Biochemist: What surface does this minibinder cover on the PDZ domain of human Partitioning defective 3 homolog B?

The target sequence is TRTVEISGEGGPLGIHVVPFFSSLSGRILGLFIRGIEDNSRSKREGLFHENECIVKINNVDLVDKTFAQAQDVFRQAMKSPSVLLHVLP

The 88-residue starting binder is HLTQRQKNVKRFKRLAKEYKRAVENFLKNASEEEVLEQAKLYIEIFDPDGLSDEEQREYYREFLREVLEYFDEVLEEADKEEAELAAQ

Predicted complex (target, then binder):
Amino acid sequence: TRTVEISGEGGPLGIHVVPFFSSLSGRILGLFIRGIEDNSRSKREGLFHENECIVKINNVDLVDKTFAQAQDVFRQAMKSPSVLLHVLP
Amino acid sequence: HLTQRQKNVKRFKRLAKEYKRAVENFLKNASEEEVLEQAKLYIEIFDPDGLSDEEQREYYREFLREVLEYFDEVLEEADKEEAELAAQ
């Protein structure tokens, strides 16, 4: 995995995520980045690429979490000036 | 008896179908207020900015339709993988 450190205070990321279900493991792994908005923070800062999967936010592993649970973890983390994301390429 | 790979594919298909069904049910049955609440939670993190309530609802409904299309694609691929594993 790679890590991405961002500020939650920089505004919305502009990424389009769906839950990632892995056929290899048979588990929910996290949030799959299906798209990135052209005029977004993520594009300008080069934070993410399409088809990457966010699997951990700060100290919280997203494995086996529902989409709603993962969104809540993400939303709470984005209230802080420092957020560490772990991403599978 | 099934291999671990076959078990993983079956579990993946079951989870994806359950999620798809929940999304379809939400699109069919959710109230305007329920849609808006979920739209606001999603948009807060991800984008876009400056939408009216109705635009937020439509953004989220369209997102959910894209989710359904995505899961149709991955289930089709899982069906093919399952058939290949069964033929070994």
């Amino acid at each position: 995995t790679r890590t991405v450190e961002i500020s939650g205070e920089g505004g919305p990321l502009g990424i389009h995520v769906v839950p990632f279900f892995s056929s290899l493991s048979g588990r929910i792994l996290g949030l799959f980045i299906r798209g990135i908005e052209d005029n977004s923070r993520s594009k300008r800062e080069g934070l993410f690429h399409e088809n990457e999967c966010i699997v951990k936010i700060n100290n919280v592993d997203l494995v086996d979490k529902t989409f709603a649970q993962a969104q809540d973890v993400f939303r709470q983390a984005m209230k802080s000036p420092s957020v560490l994301l772990h991403v599978l390429p | 008896h099934l291999t671990q790979r076959q078990k993983n594919v079956k579990r993946f298909k079951r989870l994806a179908k359950e999620y798809k069904r929940a999304v379809e049910n939400f699109l069919k049955n959710a109230s305007e207020e329920e849609v808006l609440e979920q739209a606001k939670l999603y948009i807060e993190i991800f984008d876009p900015d400056g939408l009216s309530d109705e635009e937020q609802r439509e953004y989220y409904r369209e997102f959910l339709r894209e989710v359904l299309e995505y899961f149709d694609e991955v289930l089709e691929e899982a069906d093919k993988e399952e058939a290949e594993l069964a033929a070994q």

Structural biologist: Its three helices cover the target's Leu13 to Phe21 stretch, the loop that follows, neighboring Phe32 and Arg34, and a helix bearing Phe67, Phe74 and Arg75. All structures and binding effects here are computed, with no experimental test. Each round mutates the template, meaning the best design so far.

Biochemist: The first round is F63R, in helix 3, where the phenylalanine rests against target Phe67. What happens?

Structural biologist: Predicted affinity is about the same, so the template stays. Arg63 lies against target His16 instead, and binder Glu73 gains a salt bridge to target Arg34, perhaps offsetting the lost packing.

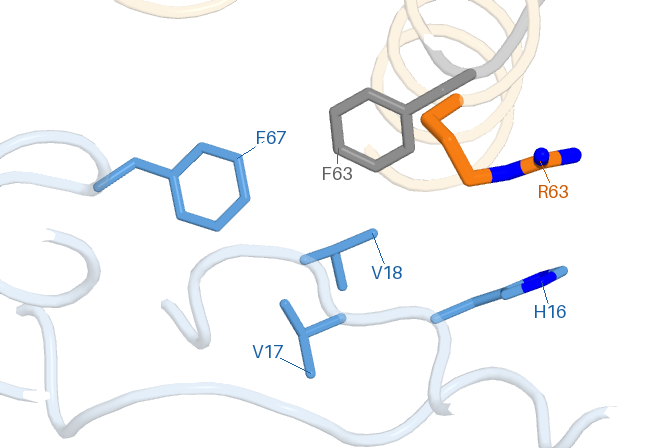
F63R near target His16, Val17, Val18 and Phe67, with the old side chain gray, the new one orange and target residues blue. Only one of the repeated predictions is pictured each time, with dashes for its possible hydrogen bonds; a bond that most other predictions lack is treated as absent in the text.

Biochemist: And D47G? That loop aspartate sits close to target Glu37.

Structural biologist: It is predicted to boost binding greatly and enters the template. Gly47 only grazes target Pro12, Leu13 and Gly14, while binder Asp49 gains contact with that proline. Removing repulsion between two negative charges is the likely reason, and glycine's flexibility may also let the loop settle.

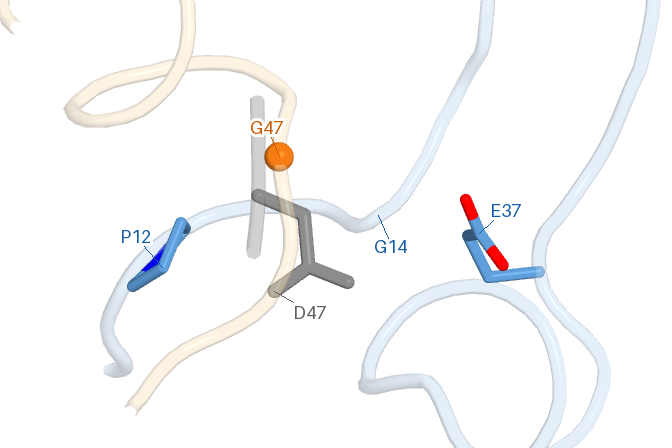
D47G beside target Pro12, Gly14 and Glu37.

Biochemist: In helix 2, Tyr42 hydrogen-bonds to the target's Val17 backbone and touches its Val17 and Phe67. What about Y42H?

Structural biologist: The score hardly moves, and the template keeps tyrosine. Histidine merely brushes target Phe67 and Gln71, which suggests the tyrosine's contacts are dispensable here.

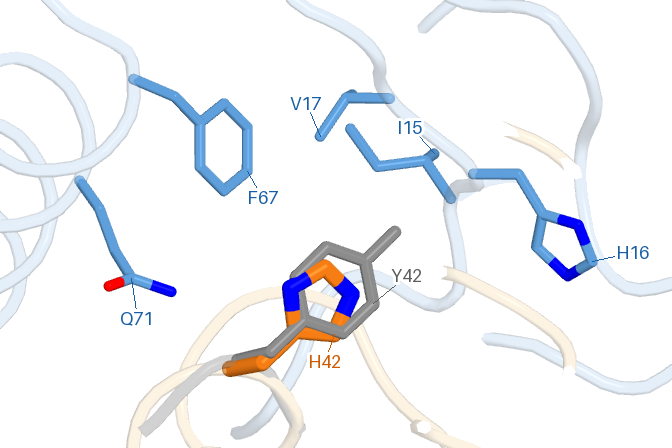
Y42H with target Ile15, His16, Val17, Phe67 and Gln71.

Biochemist: What does F71A do to helix 3, where the ring meets target Pro19 and Phe21?

Structural biologist: It is computed to be neutral and is left out. Alanine makes no lasting target contact, so the ring apparently contributes little overall.

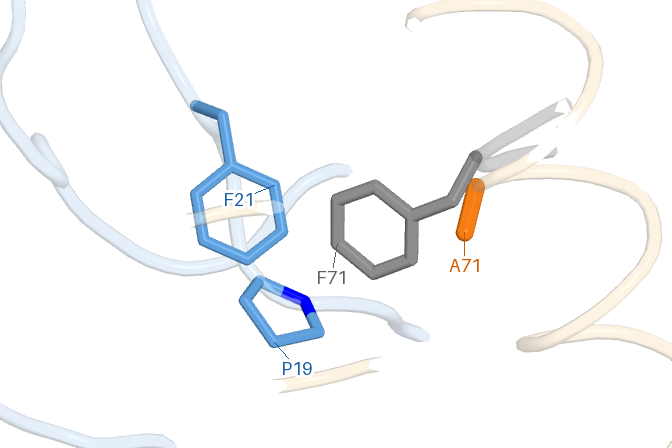
F71A near target Pro19 and Phe21.

Biochemist: Next is F12I, in helix 1. The phenylalanine touches target Phe21, Ser22 and Ser23.

Structural biologist: Predicted affinity is much higher, making this the template. Isoleucine keeps those partners and adds target Gly26 and Arg27, while binder Leu15 reaches target Ile28. The smaller, branched side chain probably lets the helix fit this loop more closely.

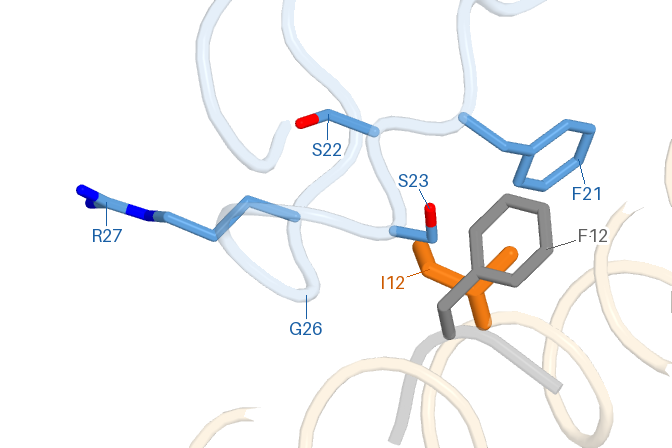
F12I among target Phe21, Ser22, Ser23, Gly26 and Arg27.

Biochemist: Glu66, in helix 3, hydrogen-bonds to target His16 and forms a salt bridge with target Arg34. How does E66D fare?

Structural biologist: It comes out level with the template, which stands. Aspartate preserves both interactions, so the shorter acid seems to have enough reach.

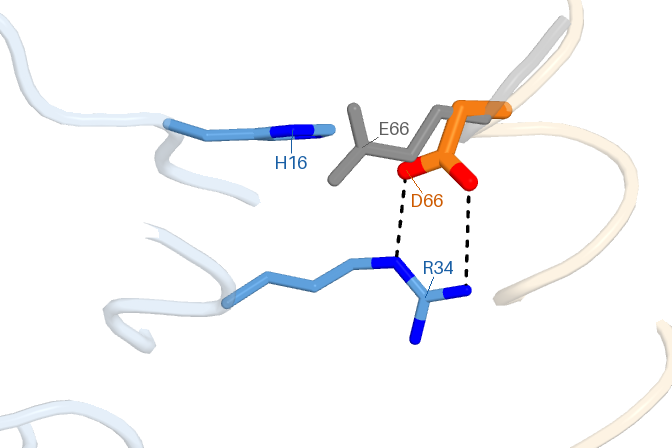
E66D with target His16 and Arg34.

Biochemist: What about D49E, at the loop residue against target Pro12?

Structural biologist: Expected binding is essentially unchanged, and Asp49 stays. Glutamate meets the same proline with the same charge, which may explain the tie.

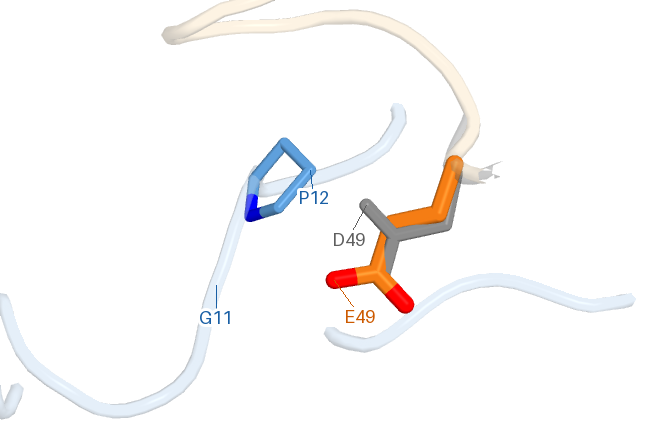
D49E beside target Gly11 and Pro12.

Biochemist: Then Y70K, in helix 3. The tyrosine spans the target's Val18, Pro19, Phe21, Phe32 and Arg34, and hydrogen-bonds to its Pro19 backbone.

Structural biologist: That is expected to hurt, so Tyr70 remains. Lysine retains only target Val18, and binder Leu41 and Tyr42 lose hydrogen bonds. A flexible, charged chain probably cannot replace a broad ring on this largely nonpolar patch, especially beside an arginine.

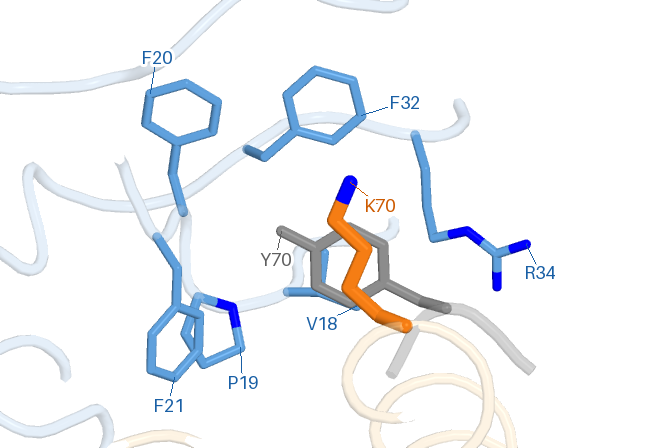
Y70K with target Val18, Pro19, Phe21, Phe32 and Arg34.

Biochemist: Suppose D49E, F63R and E66D come together. In the template, Asp49 touches target Pro12, Phe63 now touches target His16, and Glu66 engages target His16 and Arg34.

Structural biologist: The combination ties by the score and is not kept. Glu49 still meets the proline, and Asp66 keeps the salt bridge. The hydrogen bond to target His16 passes from position 66 to Arg63, plausibly an even trade.

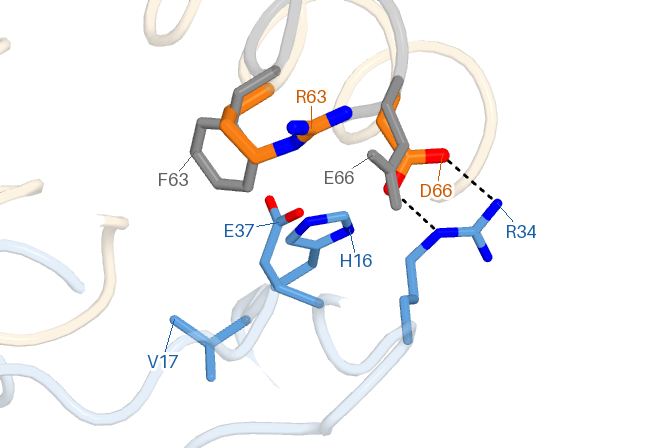
E66D and F63R near target His16, Val17, Arg34 and Glu37.

Biochemist: How about N8S, Y19F and V74M? In helix 1, Asn8 hydrogen-bonds to the target's Leu24 backbone and lies along its Leu24 to Gly26. Binder Tyr19 touches the target's Pro19, Phe21 and Ile28 and bonds to its Phe67 backbone. Val74, in helix 3, meets target Phe21.

Structural biologist: This variant is far inferior by the score and is dropped. Ser8 keeps the hydrogen bond but packs only against target Ser25, Phe19 retains only target Pro19, and Met74 stays on target Phe21. Binder Ile12 also loses target Ser22 and Ser23. Helix 1 may sit less snugly, though no single mutation can be blamed.

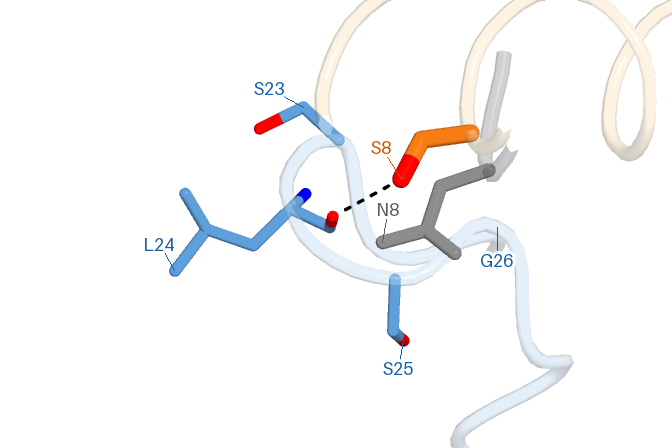
N8S beside target Ser23, Leu24, Ser25 and Gly26.

Biochemist: And N8Q, A16W and F63W? Asn8 holds that same loop, Ala16 in helix 1 touches target Phe21, and Phe63 touches target His16.

Structural biologist: Together they are predicted to diminish binding sharply, so the template holds. Gln8 keeps its hydrogen bond without the packing, Trp16 meets target Phe21, and Trp63 bonds to the target's Val17 backbone and touches its Phe67. Binder Ile12 loses target Phe21 and Ser22. Added bulk may displace the binder, but the individual effects cannot be separated.

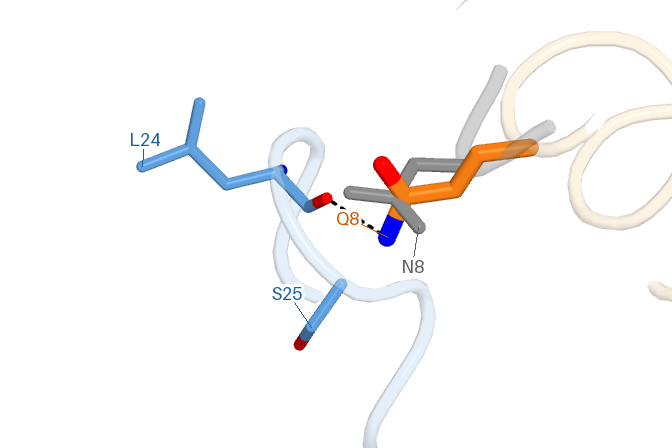
N8Q near target Leu24 and Ser25, with the old binder laid onto the new pose.

Biochemist: Another round combines I12T, Y42L and D49V. Ile12 nestles against target Phe21 to Ser23, Gly26 and Arg27. Tyr42 bonds to the target's Ile15 and Val17 backbones and touches its Phe67, and Asp49 meets target Pro12.

Structural biologist: Predicted affinity is lower, and none is adopted. Thr12 bonds to the target's Ser22 backbone but packs only against its Ser23. Leu42 keeps just target Phe67, and Val49 stays on the proline. Lost nonpolar packing at position 12 could contribute, though this round does not isolate it.

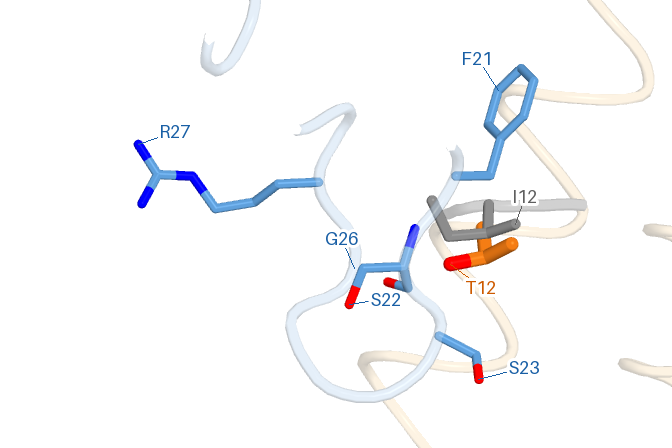
I12T among target Phe21, Ser22, Ser23, Gly26 and Arg27.

Biochemist: What does I12V do alone, starting from those same isoleucine contacts?

Structural biologist: It makes little computed difference, and Ile12 stays. Valine still touches target Phe21, Ser23 and Gly26, suggesting that a compact, branched hydrophobic residue is sufficient.

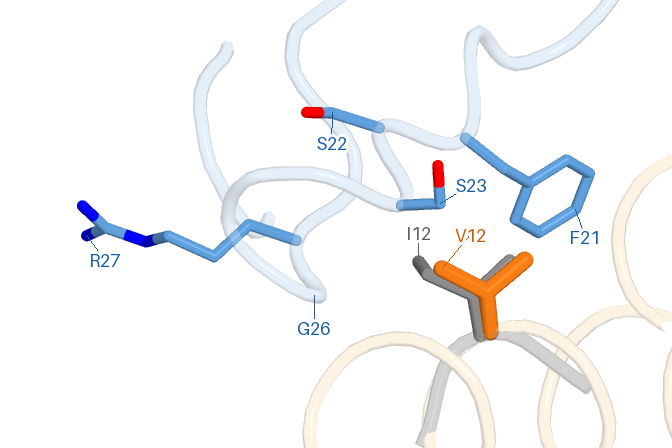
I12V with target Phe21, Ser22, Ser23, Gly26 and Arg27.

Biochemist: Glu69, in helix 3, makes glancing contact with target Arg34. What about E69G?

Structural biologist: Neither gain nor loss is predicted, so the template is unchanged. Glycine has no stable target contact, but there was probably little to lose.

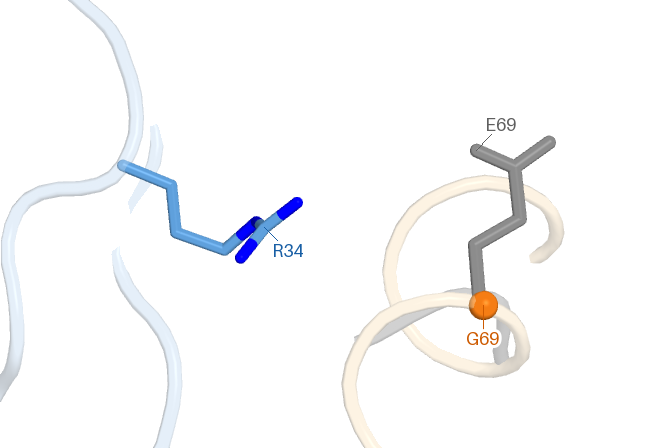
E69G near target Arg34.

Biochemist: And R5W, early in helix 1, where arginine leans on target Leu24?

Structural biologist: The two are comparable by the score, and Arg5 remains. Tryptophan rests on the same leucine, apparently offering no more than arginine does.

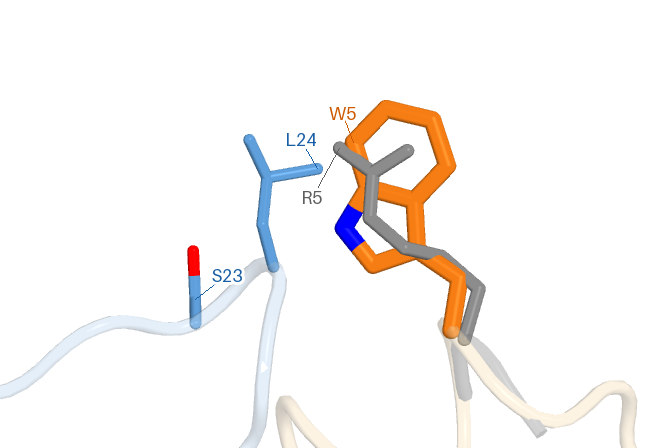
R5W beside target Ser23 and Leu24.

Biochemist: Now F63R, E66D and F71V, all in helix 3. Phe63 touches target His16, Glu66 engages target His16 and Arg34, and Phe71 meets target Phe21.

Structural biologist: This set is computed to be favorable and becomes the template. Arg63 hydrogen-bonds to the histidine, Asp66 keeps the salt bridge, and Val71 scarcely reaches target Phe21. Binder Val67 gains target Val18, while binder Tyr19 packs against target Phe67 but loses its hydrogen bond there. The first two mutations were neutral alongside D49E, as was F71A on an earlier template, so the benefit may depend on the combination. The contacts do not clearly explain it.

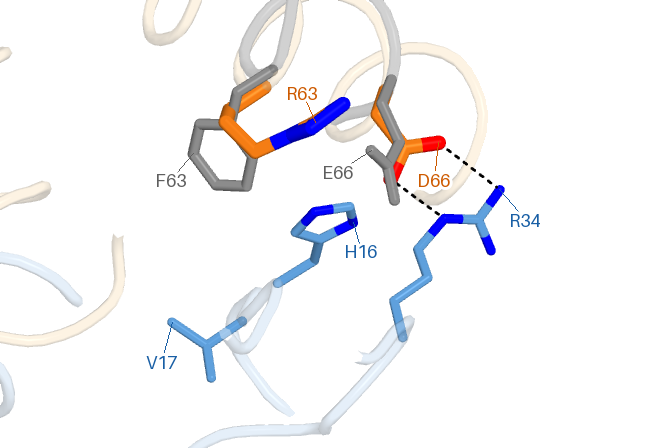
E66D and F63R with target His16, Val17 and Arg34.

Biochemist: What about N8I? Asn8 still bonds to the target's Leu24 backbone and lies along its Leu24 to Gly26.

Structural biologist: It is computed to be unfavorable, so Asn8 stays. Isoleucine touches only target Ser25, and binder Ile12 loses target Phe21 and Ser22. A nonpolar side chain cannot make the hydrogen bond, and losing both bond and fit probably loosens the hold on the loop.

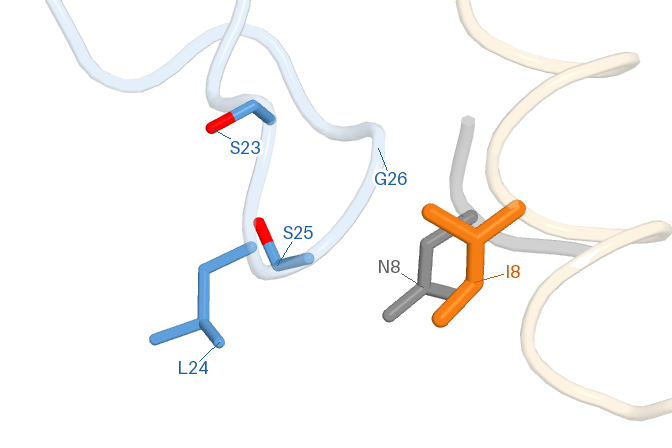
N8I beside target Ser23, Leu24, Ser25 and Gly26.

Biochemist: Which design is best overall?

Structural biologist: The one carrying F12I, D47G, F63R, E66D and F71V. It is far superior to the start by the score, and its interface is predicted with confidence.

Its sequence is HLTQRQKNVKRIKRLAKEYKRAVENFLKNASEEEVLEQAKLYIEIFGPDGLSDEEQREYYRERLRDVLEYVDEVLEEADKEEAELAAQ

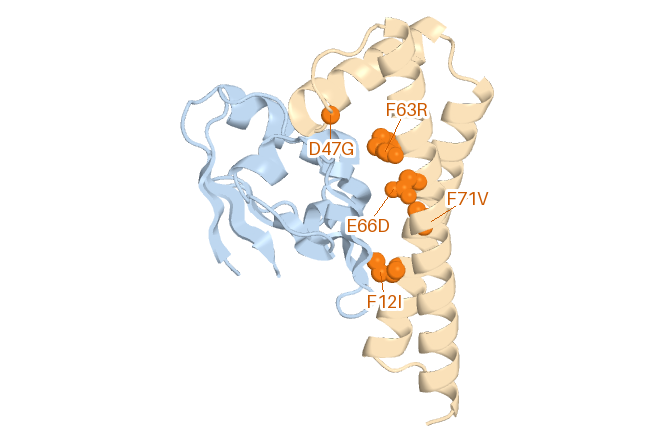
The final complex, with the target pale blue, the binder pale orange and side chains that differ from the start as orange spheres.

Biochemist: So what does this target want from a binder?

Structural biologist: The predictions most clearly favor glycine over an acid at binder position 47, near target Glu37, and a compact hydrophobic residue, isoleucine or valine, at 12. They also favor Asn8 against the target's Leu24 loop and Tyr70 across the patch around target Pro19. Binder Ile45 and Phe46 pair with the target's Leu13 to Ile15 backbone and pack against its Phe74, though no round varies them. Arg63 at target His16 and Asp66 at target Arg34 are favored together with Val71.

Binder positions 5, 42, 49 and 69 tolerate the single mutations tried. The models argue against lysine at 70 and isoleucine at 8, and against combinations that strip packing from helix 1, even when a hydrogen bond to the target's loop survives.